Designing a minibinder against a Rhodobacterales phage tail protein

The chemical problem at this site was how to grip a largely helical surface short of big greasy side chains. Threonines, alanines and glycines made up much of it, interspersed with a methionine, an arginine and a few other larger residues. A binder had to cover these small groups closely without leaving polar atoms buried and unpaired.

Target sequence: MTQLVLNALTDHYNRLRLQCYVVPGITQADGGPLEIYYDPPTNAQGNEIQTRAKGNTALTTLYTVLLLAKDKDGNRLFDDSAGTVQALTENVPGRVLTGIAAAIMTFSDGAKLGNSSSPAPTPDLSTG

Starting binder, 83 residues: NSSSKIRLNSFLMMVLRIIVRLVKEDDDDEDDEEIEAALAAVESAPEGDDDPLRELFRIIYRRVKGNPDELEIFLKFVRQVIQ

Here is the predicted structure of the unmutated complex.
């Protein structure tokens, strides 16, 4: 009983993993757009972010990106080191960091009215 | 007490604060006092009083409607709140 419900909840979460946010106006070294991948935040991750940020919204955006931003393979982009925190704070425009955090926190939950209004962006991805 | 409590849980309030910050940082205009006051009103609103939230949403929409990326983020948030 408990395990069957947990499996269903976990399968649902896994379908929503590795969403992509294309950061407006930023190009990677290879010439492609900067893409930030992320999973829907879990309650544990939300609690950790709130604990670290202590109600400060600028820190909330920082820790959202720090803890939740991933590469295409699902690996975290950033570690917890003081050097990384300093780089994100001092070398990244605040509006860029805030935009990434906002995208992560407003993840697509897959619940679309009609189920067809926002299919995975397969046509755009296949066009490349 | 009212029939229901204020229902922006702490996660949704965190997201709302991030969206307000996004809008303020993208639009370096004179309206920061208005949106900050509206956010403060949401944070201090009595249980069951949705008027401050509706007003804040109106203010955010006005600012983001010309920016497709921010509008999409905002509408996704509204969907999470309204369900």
């Amino acid at each position: 009983m408990t395990q069957l419900v947990l499996n269903a909840l976990t399968d649902h979460y896994n379908r929503l993993r590795l969403q992509c946010y294309v950061v407006p106006g930023i190009t990677q070294a290879d010439g492609g757009p900067l893409e930030i991948y992320y999973d829907p935040p879990t309650n544990a991750q939300g609690n950790e972010i709130q604990t670290r940020a202590k109600g400060n919204t600028a820190l909330t955006t920082l820790y959202t990106v720090l803890l939740l931003a991933k590469d295409k393979d699902g690996n975290r982009l950033f570690d917890d080191s003081a050097g990384t925190v300093q780089a994100l704070t001092e070398n990244v425009p605040g509006r860029v960091l805030t935009g990434i955090a906002a995208a992560i926190m407003t993840f697509s939950d897959g619940a679309k009215l009609g189920n067809s209004s926002s299919p995975a962006p397969t046509p755009d991805l296949s066009t490349g | 007490n009212s029939s229901s409590k204020i229902r922006l849980n702490s996660f949704l309030m965190m997201v709302l604060r991030i969206i307000v910050r996004l809008v303020k940082e993208d639009d370096d205009d004179e309206d920061d006092e208005e949106i900050e006051a509206a956010l403060a009103a949401v944070e201090s609103a009595p249980e069951g009083d949705d008027d401050p939230l509706r007003e804040l949403f109106r203010i955010i929409y006005r600012r983001v409607k010309g920016n497709p990326d921010e509008l999409e983020i905002f509408l996704k948030f509204v969907r999470q709140v309204i369900q």

The binder faced the target mainly through helices 1 and 4. All structures and binding outcomes here came from computer prediction, and none was measured. Each variant was compared with its parent, meaning the best design up to that point.

1. With glutamate in place of Asp69, the predicted affinity stayed about where it was. On helix 4, the aspartate had hydrogen-bonded to target Tyr21 and rested against Pro24. The longer glutamate kept only the proline contact, which suggested that the hydrogen bond contributed little. The parent was retained.

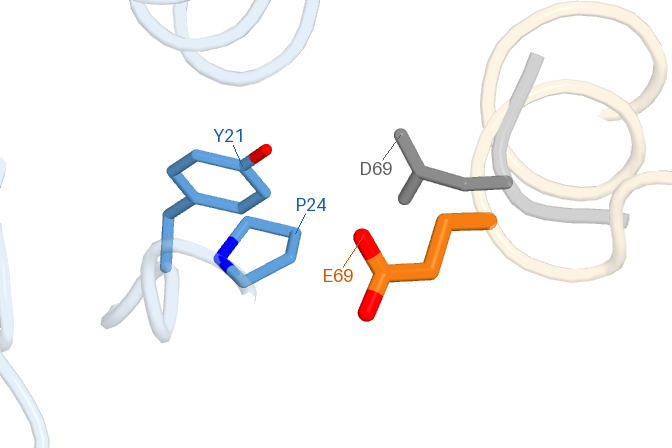
Glutamate (orange, new) in place of Asp69 (gray, old), with target Tyr21 and Pro24 in blue. Dashes in these pictures mark polar contacts in a single prediction; some don't hold up in repeat predictions, and the text doesn't count them.

2. Carrying alanine in place of Ser10, glutamine in place of Leu22 and isoleucine in place of Phe77, the binder was predicted to be far weaker than the parent. In the parent, Ser10 made a backbone hydrogen bond with target Gln50, Leu22 lay against Thr98, and Phe77 on helix 4 just grazed Thr106. The variant could not be placed reliably on the target, so there were no new contacts to compare and no way to apportion the loss. It was dropped.

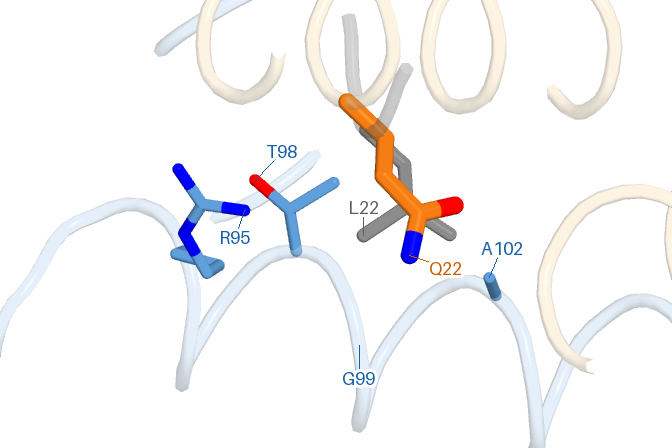
Glutamine in place of Leu22, with target Arg95, Thr98, Gly99 and Ala102.

3. For glutamate in place of Phe11, the predicted trend in binding was flat. The helix 1 phenylalanine had leaned on target Met105, whereas glutamate only brushed Asn43. Elsewhere, binder Leu22 reached target Gly99 and binder Ile18 left Thr61. Trading a ring for a charge so cheaply suggested a fairly exposed position. The parent stayed.

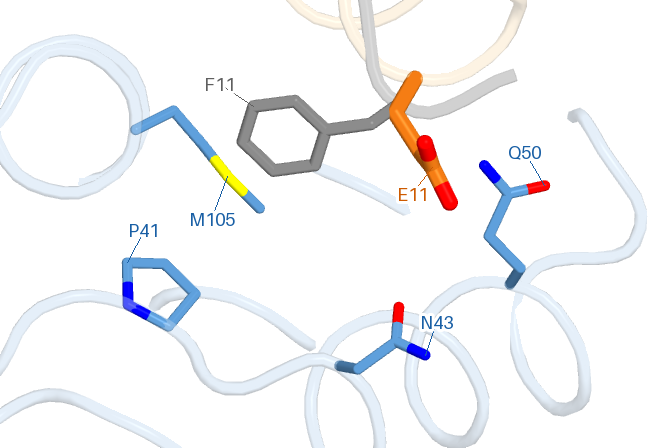
Glutamate in place of Phe11, with target Pro41, Asn43, Gln50 and Met105.

4. With glutamine in place of Arg21, the modelled affinity was essentially unchanged. From helix 1, the arginine had stretched across target Thr57, Ala58 and Thr98, hydrogen-bonding to the last. Glutamine still covered both threonines but lost the alanine and the hydrogen bond, while binder Asp26 met target Arg95. The positive charge appeared dispensable, though the substitution was not kept.

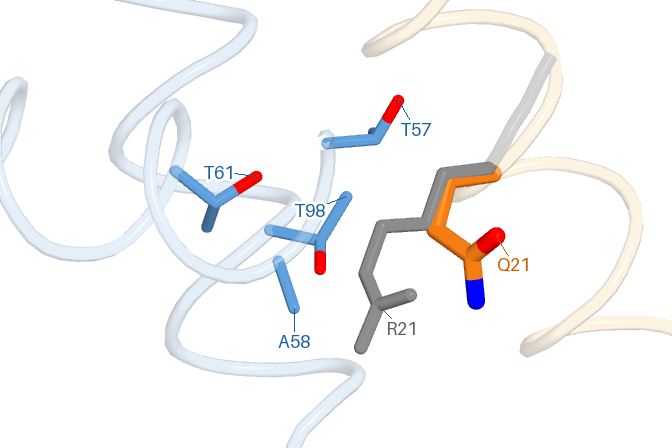
Glutamine in place of Arg21, with target Thr57, Ala58, Thr61 and Thr98.

5. Carrying methionine in place of Phe77, the binder was expected to bind far more weakly than the parent. Both side chains made only glancing contact with target Thr106. The variant even added contacts, from binder Met14 to target Ile49 and from binder Ile18 and Gln80 to Met105, so the interface did not explain the loss. Possibly the rigid ring braced the binder's own helices in a way that flexible methionine could not. Phe77 stayed.

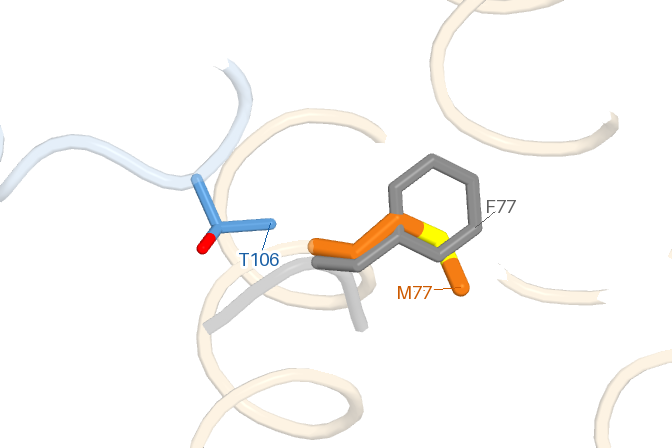
Methionine in place of Phe77, with target Thr106.

6. For tyrosine in place of Phe11, leucine in place of Glu25 and arginine in place of Phe77, predicted binding went sharply downward. No dependable bound arrangement emerged to compare with the parent, where Phe11 met target Met105 and Glu25 met Arg95 and Thr98. Given variant 5, losing Phe77 was a plausible cause, although the three effects could not be separated. None was carried forward from this variant.

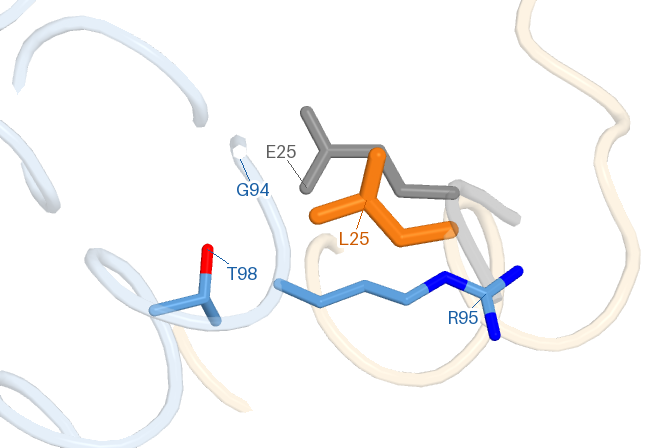
Leucine in place of Glu25, with target Gly94, Arg95 and Thr98.

7. With glutamine in place of Met14, the predicted affinity fell. This helix 1 methionine had nestled against target Gln50, Thr60 and Met105, while glutamine merely skimmed Gln50, Gly55, Thr57 and Thr60. Binder Ile18, a turn away, lost target Thr61 and Ala101 and picked up Met105. The two side chains were similar in length, so the likely trouble was a polar amide in a spot suited to a nonpolar thioether. Methionine was retained.

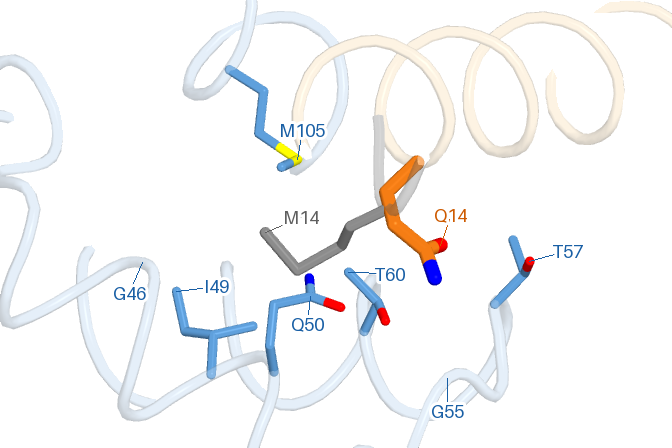
Glutamine in place of Met14, with nearby target residues including Gln50, Thr57, Thr60 and Met105.

8. Carrying alanine in place of Ser10, tryptophan in place of Phe11 and tyrosine in place of Met14, the binder was computed to be much weaker than the parent. Position 10 lost its hydrogen bond with target Gln50. Tryptophan spread over Pro41, Gly46 and Met105, and tyrosine met Thr60 and Met105 and hydrogen-bonded to Thr64. However, binder Ile18 came away from target Thr60 and Thr61. The bulkier rings may have propped helix 1 off the surface, but no single substitution could be blamed. The variant was discarded.

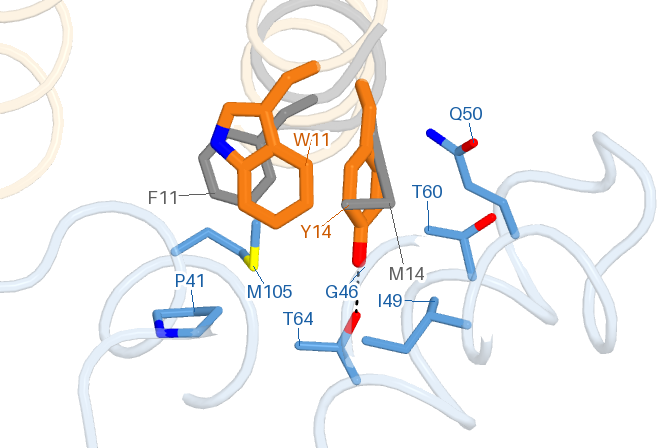
Tyrosine in place of Met14 and tryptophan in place of Phe11, with target residues including Pro41, Gly46, Thr60, Thr64 and Met105.

9. For aspartate in place of Ser2, tryptophan in place of Phe11 and aspartate in place of Arg79, predicted binding showed no clear movement. Position 2, in a loop, stayed clear of the target, and position 79 on helix 4 exchanged faint contact with target Ala111 and Lys112 for faint contact with Asp109. Tryptophan again covered Pro41, Gly46 and Met105. Binder Met14 shifted from target Gln50 and Met105 to Gly55 and Thr57, and binder Ile18 traded Thr61 for Met105. Tryptophan thus seemed tolerable, casting suspicion on the other substitutions in variant 8. The parent stood.

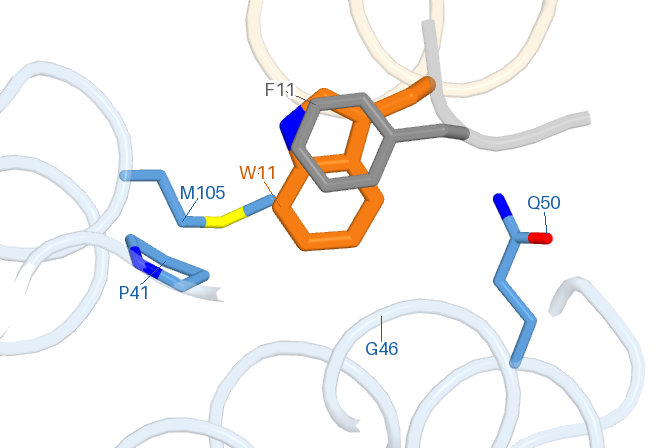
Tryptophan in place of Phe11, with target Pro41, Gly46, Gln50 and Met105.

10. With leucine in place of Glu25, the predicted affinity rose. The helix 1 glutamate had lain against target Arg95 and hydrogen-bonded to Thr98. Leucine gave up that bond and settled on Gly94 and Arg95, while binder Leu22 gained target Gly99 and binder Asp26 gained Arg95. An acid might have seemed the natural partner for arginine, but the arginine's hydrocarbon stem and the bare glycine probably offered a better seat for a nonpolar group. This variant became the parent.

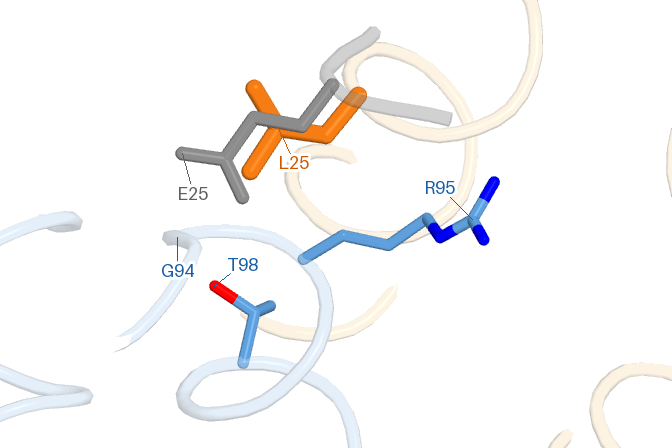
Leucine in place of Glu25, with target Gly94, Arg95 and Thr98.

11. Carrying threonine in place of Val15, the binder was predicted to be stronger than the parent. This put a hydroxyl where a methyl had been on helix 1, and both residues rested on target Met105. The differences lay elsewhere: binder Phe11 reached target Phe107, binder Met14 reached Gly46, and binder Ile73 reached Ala103, while Ser10 lost its hydrogen bond with target Gln50. Threonine showed no new hydrogen bond to the target, so a subtle reseating of the helices was a plausible explanation. Thr15 was carried forward with Leu25.

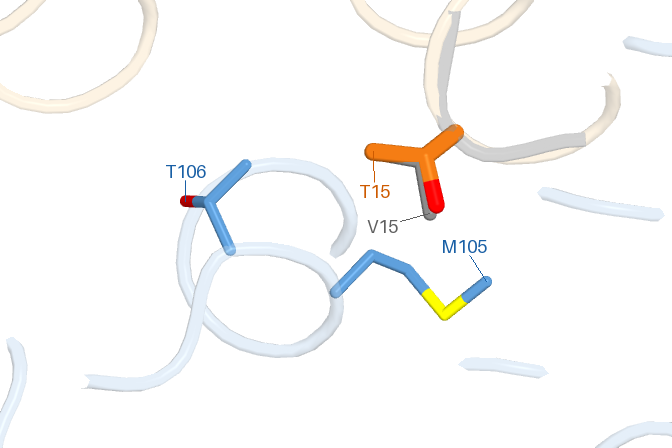
Threonine in place of Val15, with target Met105 and Thr106.

12. For tyrosine in place of Phe11, the computed trend in binding was level. Phenylalanine by now touched target Pro41, Met105 and Phe107. Tyrosine kept the first two and added a hydrogen bond to the Met105 backbone, and binder Arg17 regained target Thr57. The new bond may simply have offset the lost Phe107 contact. The parent was unchanged.

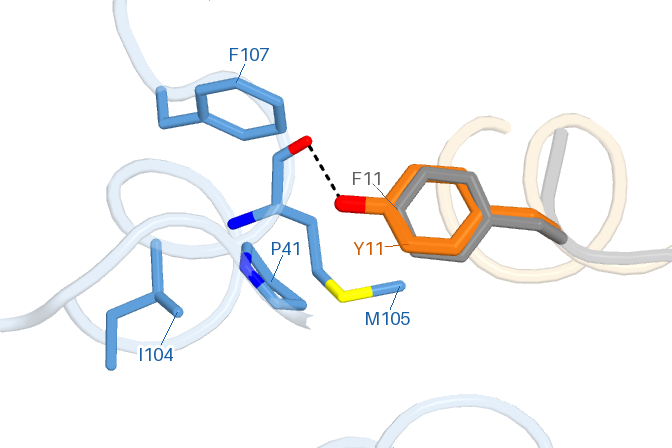
Tyrosine in place of Phe11, with target Pro41, Ile104, Met105 and Phe107.

13. With alanine in place of Ser44, the expected affinity held steady. Neither residue at this helix 2 position made lasting contact with the target, and alanine's greater liking for helices brought no evident benefit. Serine was kept.

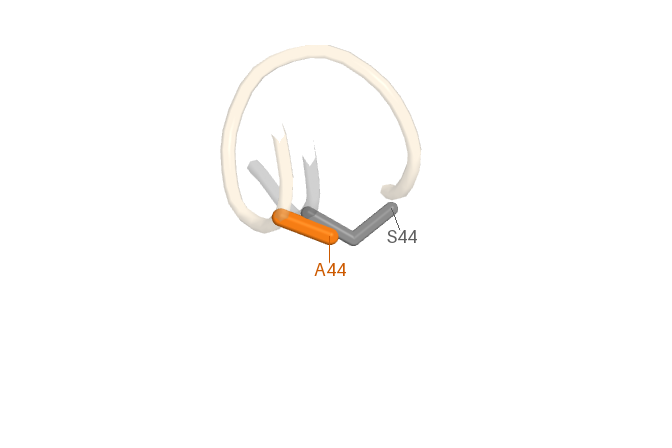
Alanine in place of Ser44, with no target residue near enough to draw.

14. Carrying tyrosine in place of Phe11, valine in place of Asp69 and arginine in place of Lys76, the binder was modelled as stronger than the parent. Tyrosine again exchanged target Phe107 for a hydrogen bond to the Met105 backbone. Asp69 had touched only Pro24 in this parent, whereas valine lay against both Tyr21 and Pro24, two rings well suited to a nonpolar partner. Arginine, on helix 4, rested on Thr106 as lysine had. Since tyrosine alone had been neutral, valine was an appealing explanation, but arginine or the combination could also have been responsible. All three passed into the new parent.

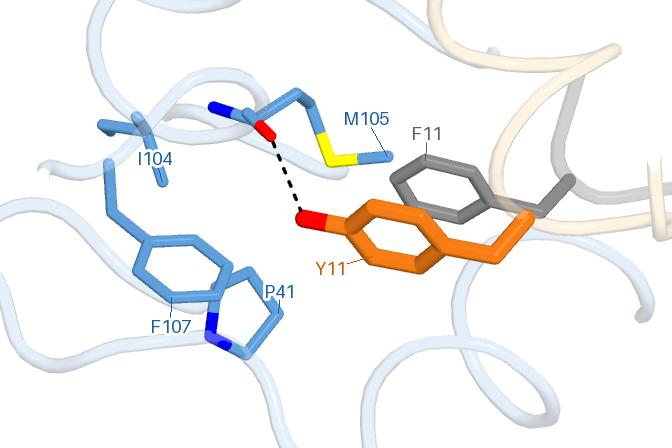
Tyrosine in place of Phe11, with target Pro41, Ile104, Met105 and Phe107.

15. For phenylalanine in place of Tyr11, glutamine in place of Leu25 and glycine in place of Phe77, predicted binding turned steeply downward. Position 11 lost its hydrogen bond to target Met105. Leu25 had covered Gly94 and Arg95, with a backbone hydrogen bond to the latter, but glutamine held no stable contact. Binder Leu22 also left target Gly99, although binder Glu70 formed a salt bridge with Arg95. Glycine still only grazed Thr106, but it removed the ring and could have loosened helix 4. The changes at 25 and 77 were both credible causes, and the parent was kept.

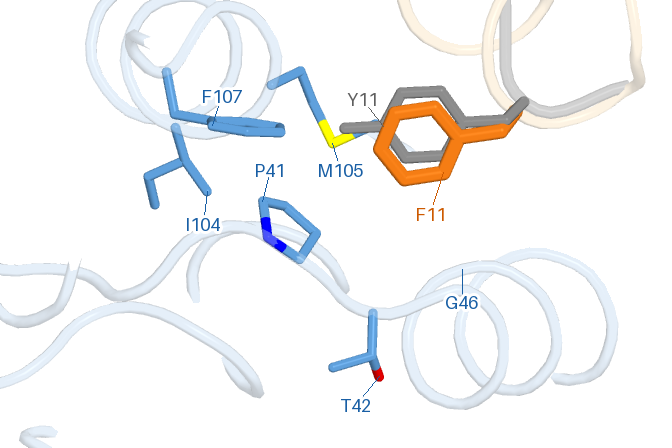
Phenylalanine in place of Tyr11, with target residues including Pro41, Gly46, Met105 and Phe107.

16. With serine in place of Ala37, the predicted affinity remained much the same. This helix 2 position had no sustained target contact before or after, so the added hydroxyl presumably had little to act on. Alanine stayed.

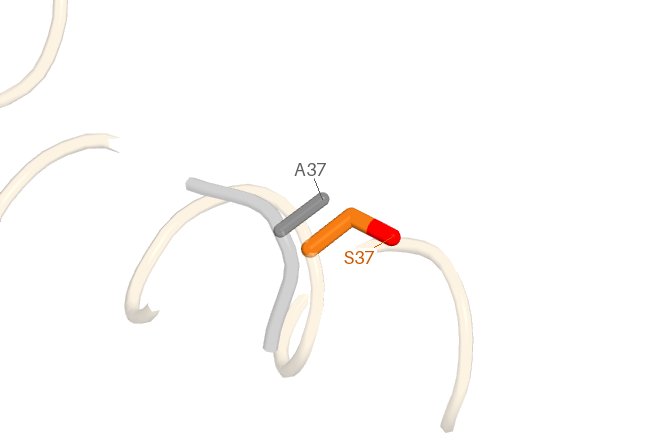
Serine in place of Ala37, with no target residue within drawing range.

17. Carrying histidine in place of Arg7, the binder was predicted to be no different from the parent. Neither side chain engaged the target from this loop. Binder Leu22 lost target Gly99 and binder Leu25 lost Gly94 and Arg95, a distant shift with no obvious cause and a warning against reading too much into any one modelled contact. The substitution was not adopted.

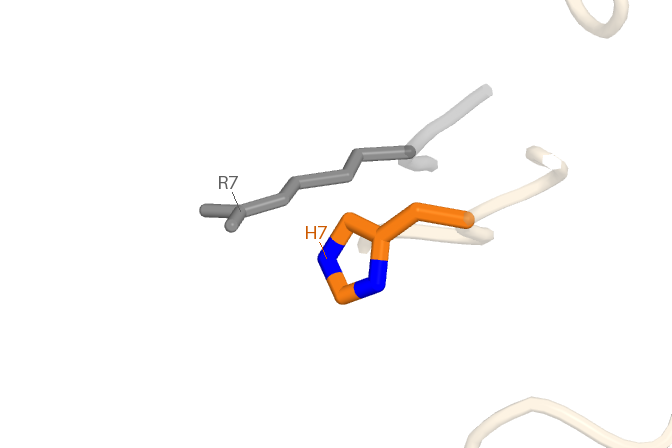
Histidine in place of Arg7, with no target residue close enough to show.

The best design overall was variant 14, which differed from the start by Tyr11, Thr15, Leu25, Val69 and Arg76. It was predicted to bind far better than the starting binder, and its interface was modelled with confidence.

Final sequence: NSSSKIRLNSYLMMTLRIIVRLVKLDDDDEDDEEIEAALAAVESAPEGDDDPLRELFRIIYRRVKGNPVELEIFLRFVRQVIQ

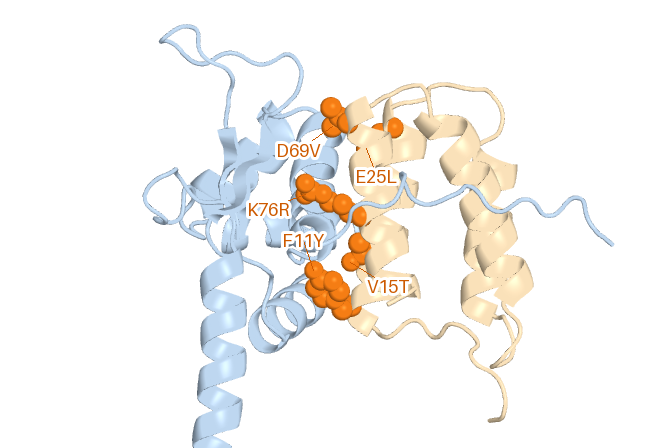
The final complex, with the target pale blue, the binder pale orange and the side chains that differ from the start as orange spheres.

For this target, the predictions favored close, largely nonpolar coverage. On binder helix 1, that meant flexible Met14 against target Gln50, Thr60 and Met105, small Thr15 beside Met105, and leucine rather than glutamate at 25, over Gly94 and Arg95. Ile18 lay on target Thr60, Ala101 and Ala102, and Leu22 on Thr98 and Gly99, though neither was varied alone. Binder position 11 accepted several rings and even glutamate, and position 21 accepted arginine or glutamine.

On helix 4, the favored design set Val69 against target Tyr21 and Pro24, Ile73 against Ala102, Ala103 and Thr106, and Arg76 against Thr106, with Gln80 hydrogen-bonded to the Met105 backbone. The predictions argued against glutamine at binder position 14 and, less cleanly, against tyrosine there or glutamine at 25. Above all they favored keeping Phe77: it scarcely met the target, yet every variant that replaced it was predicted to bind far more weakly.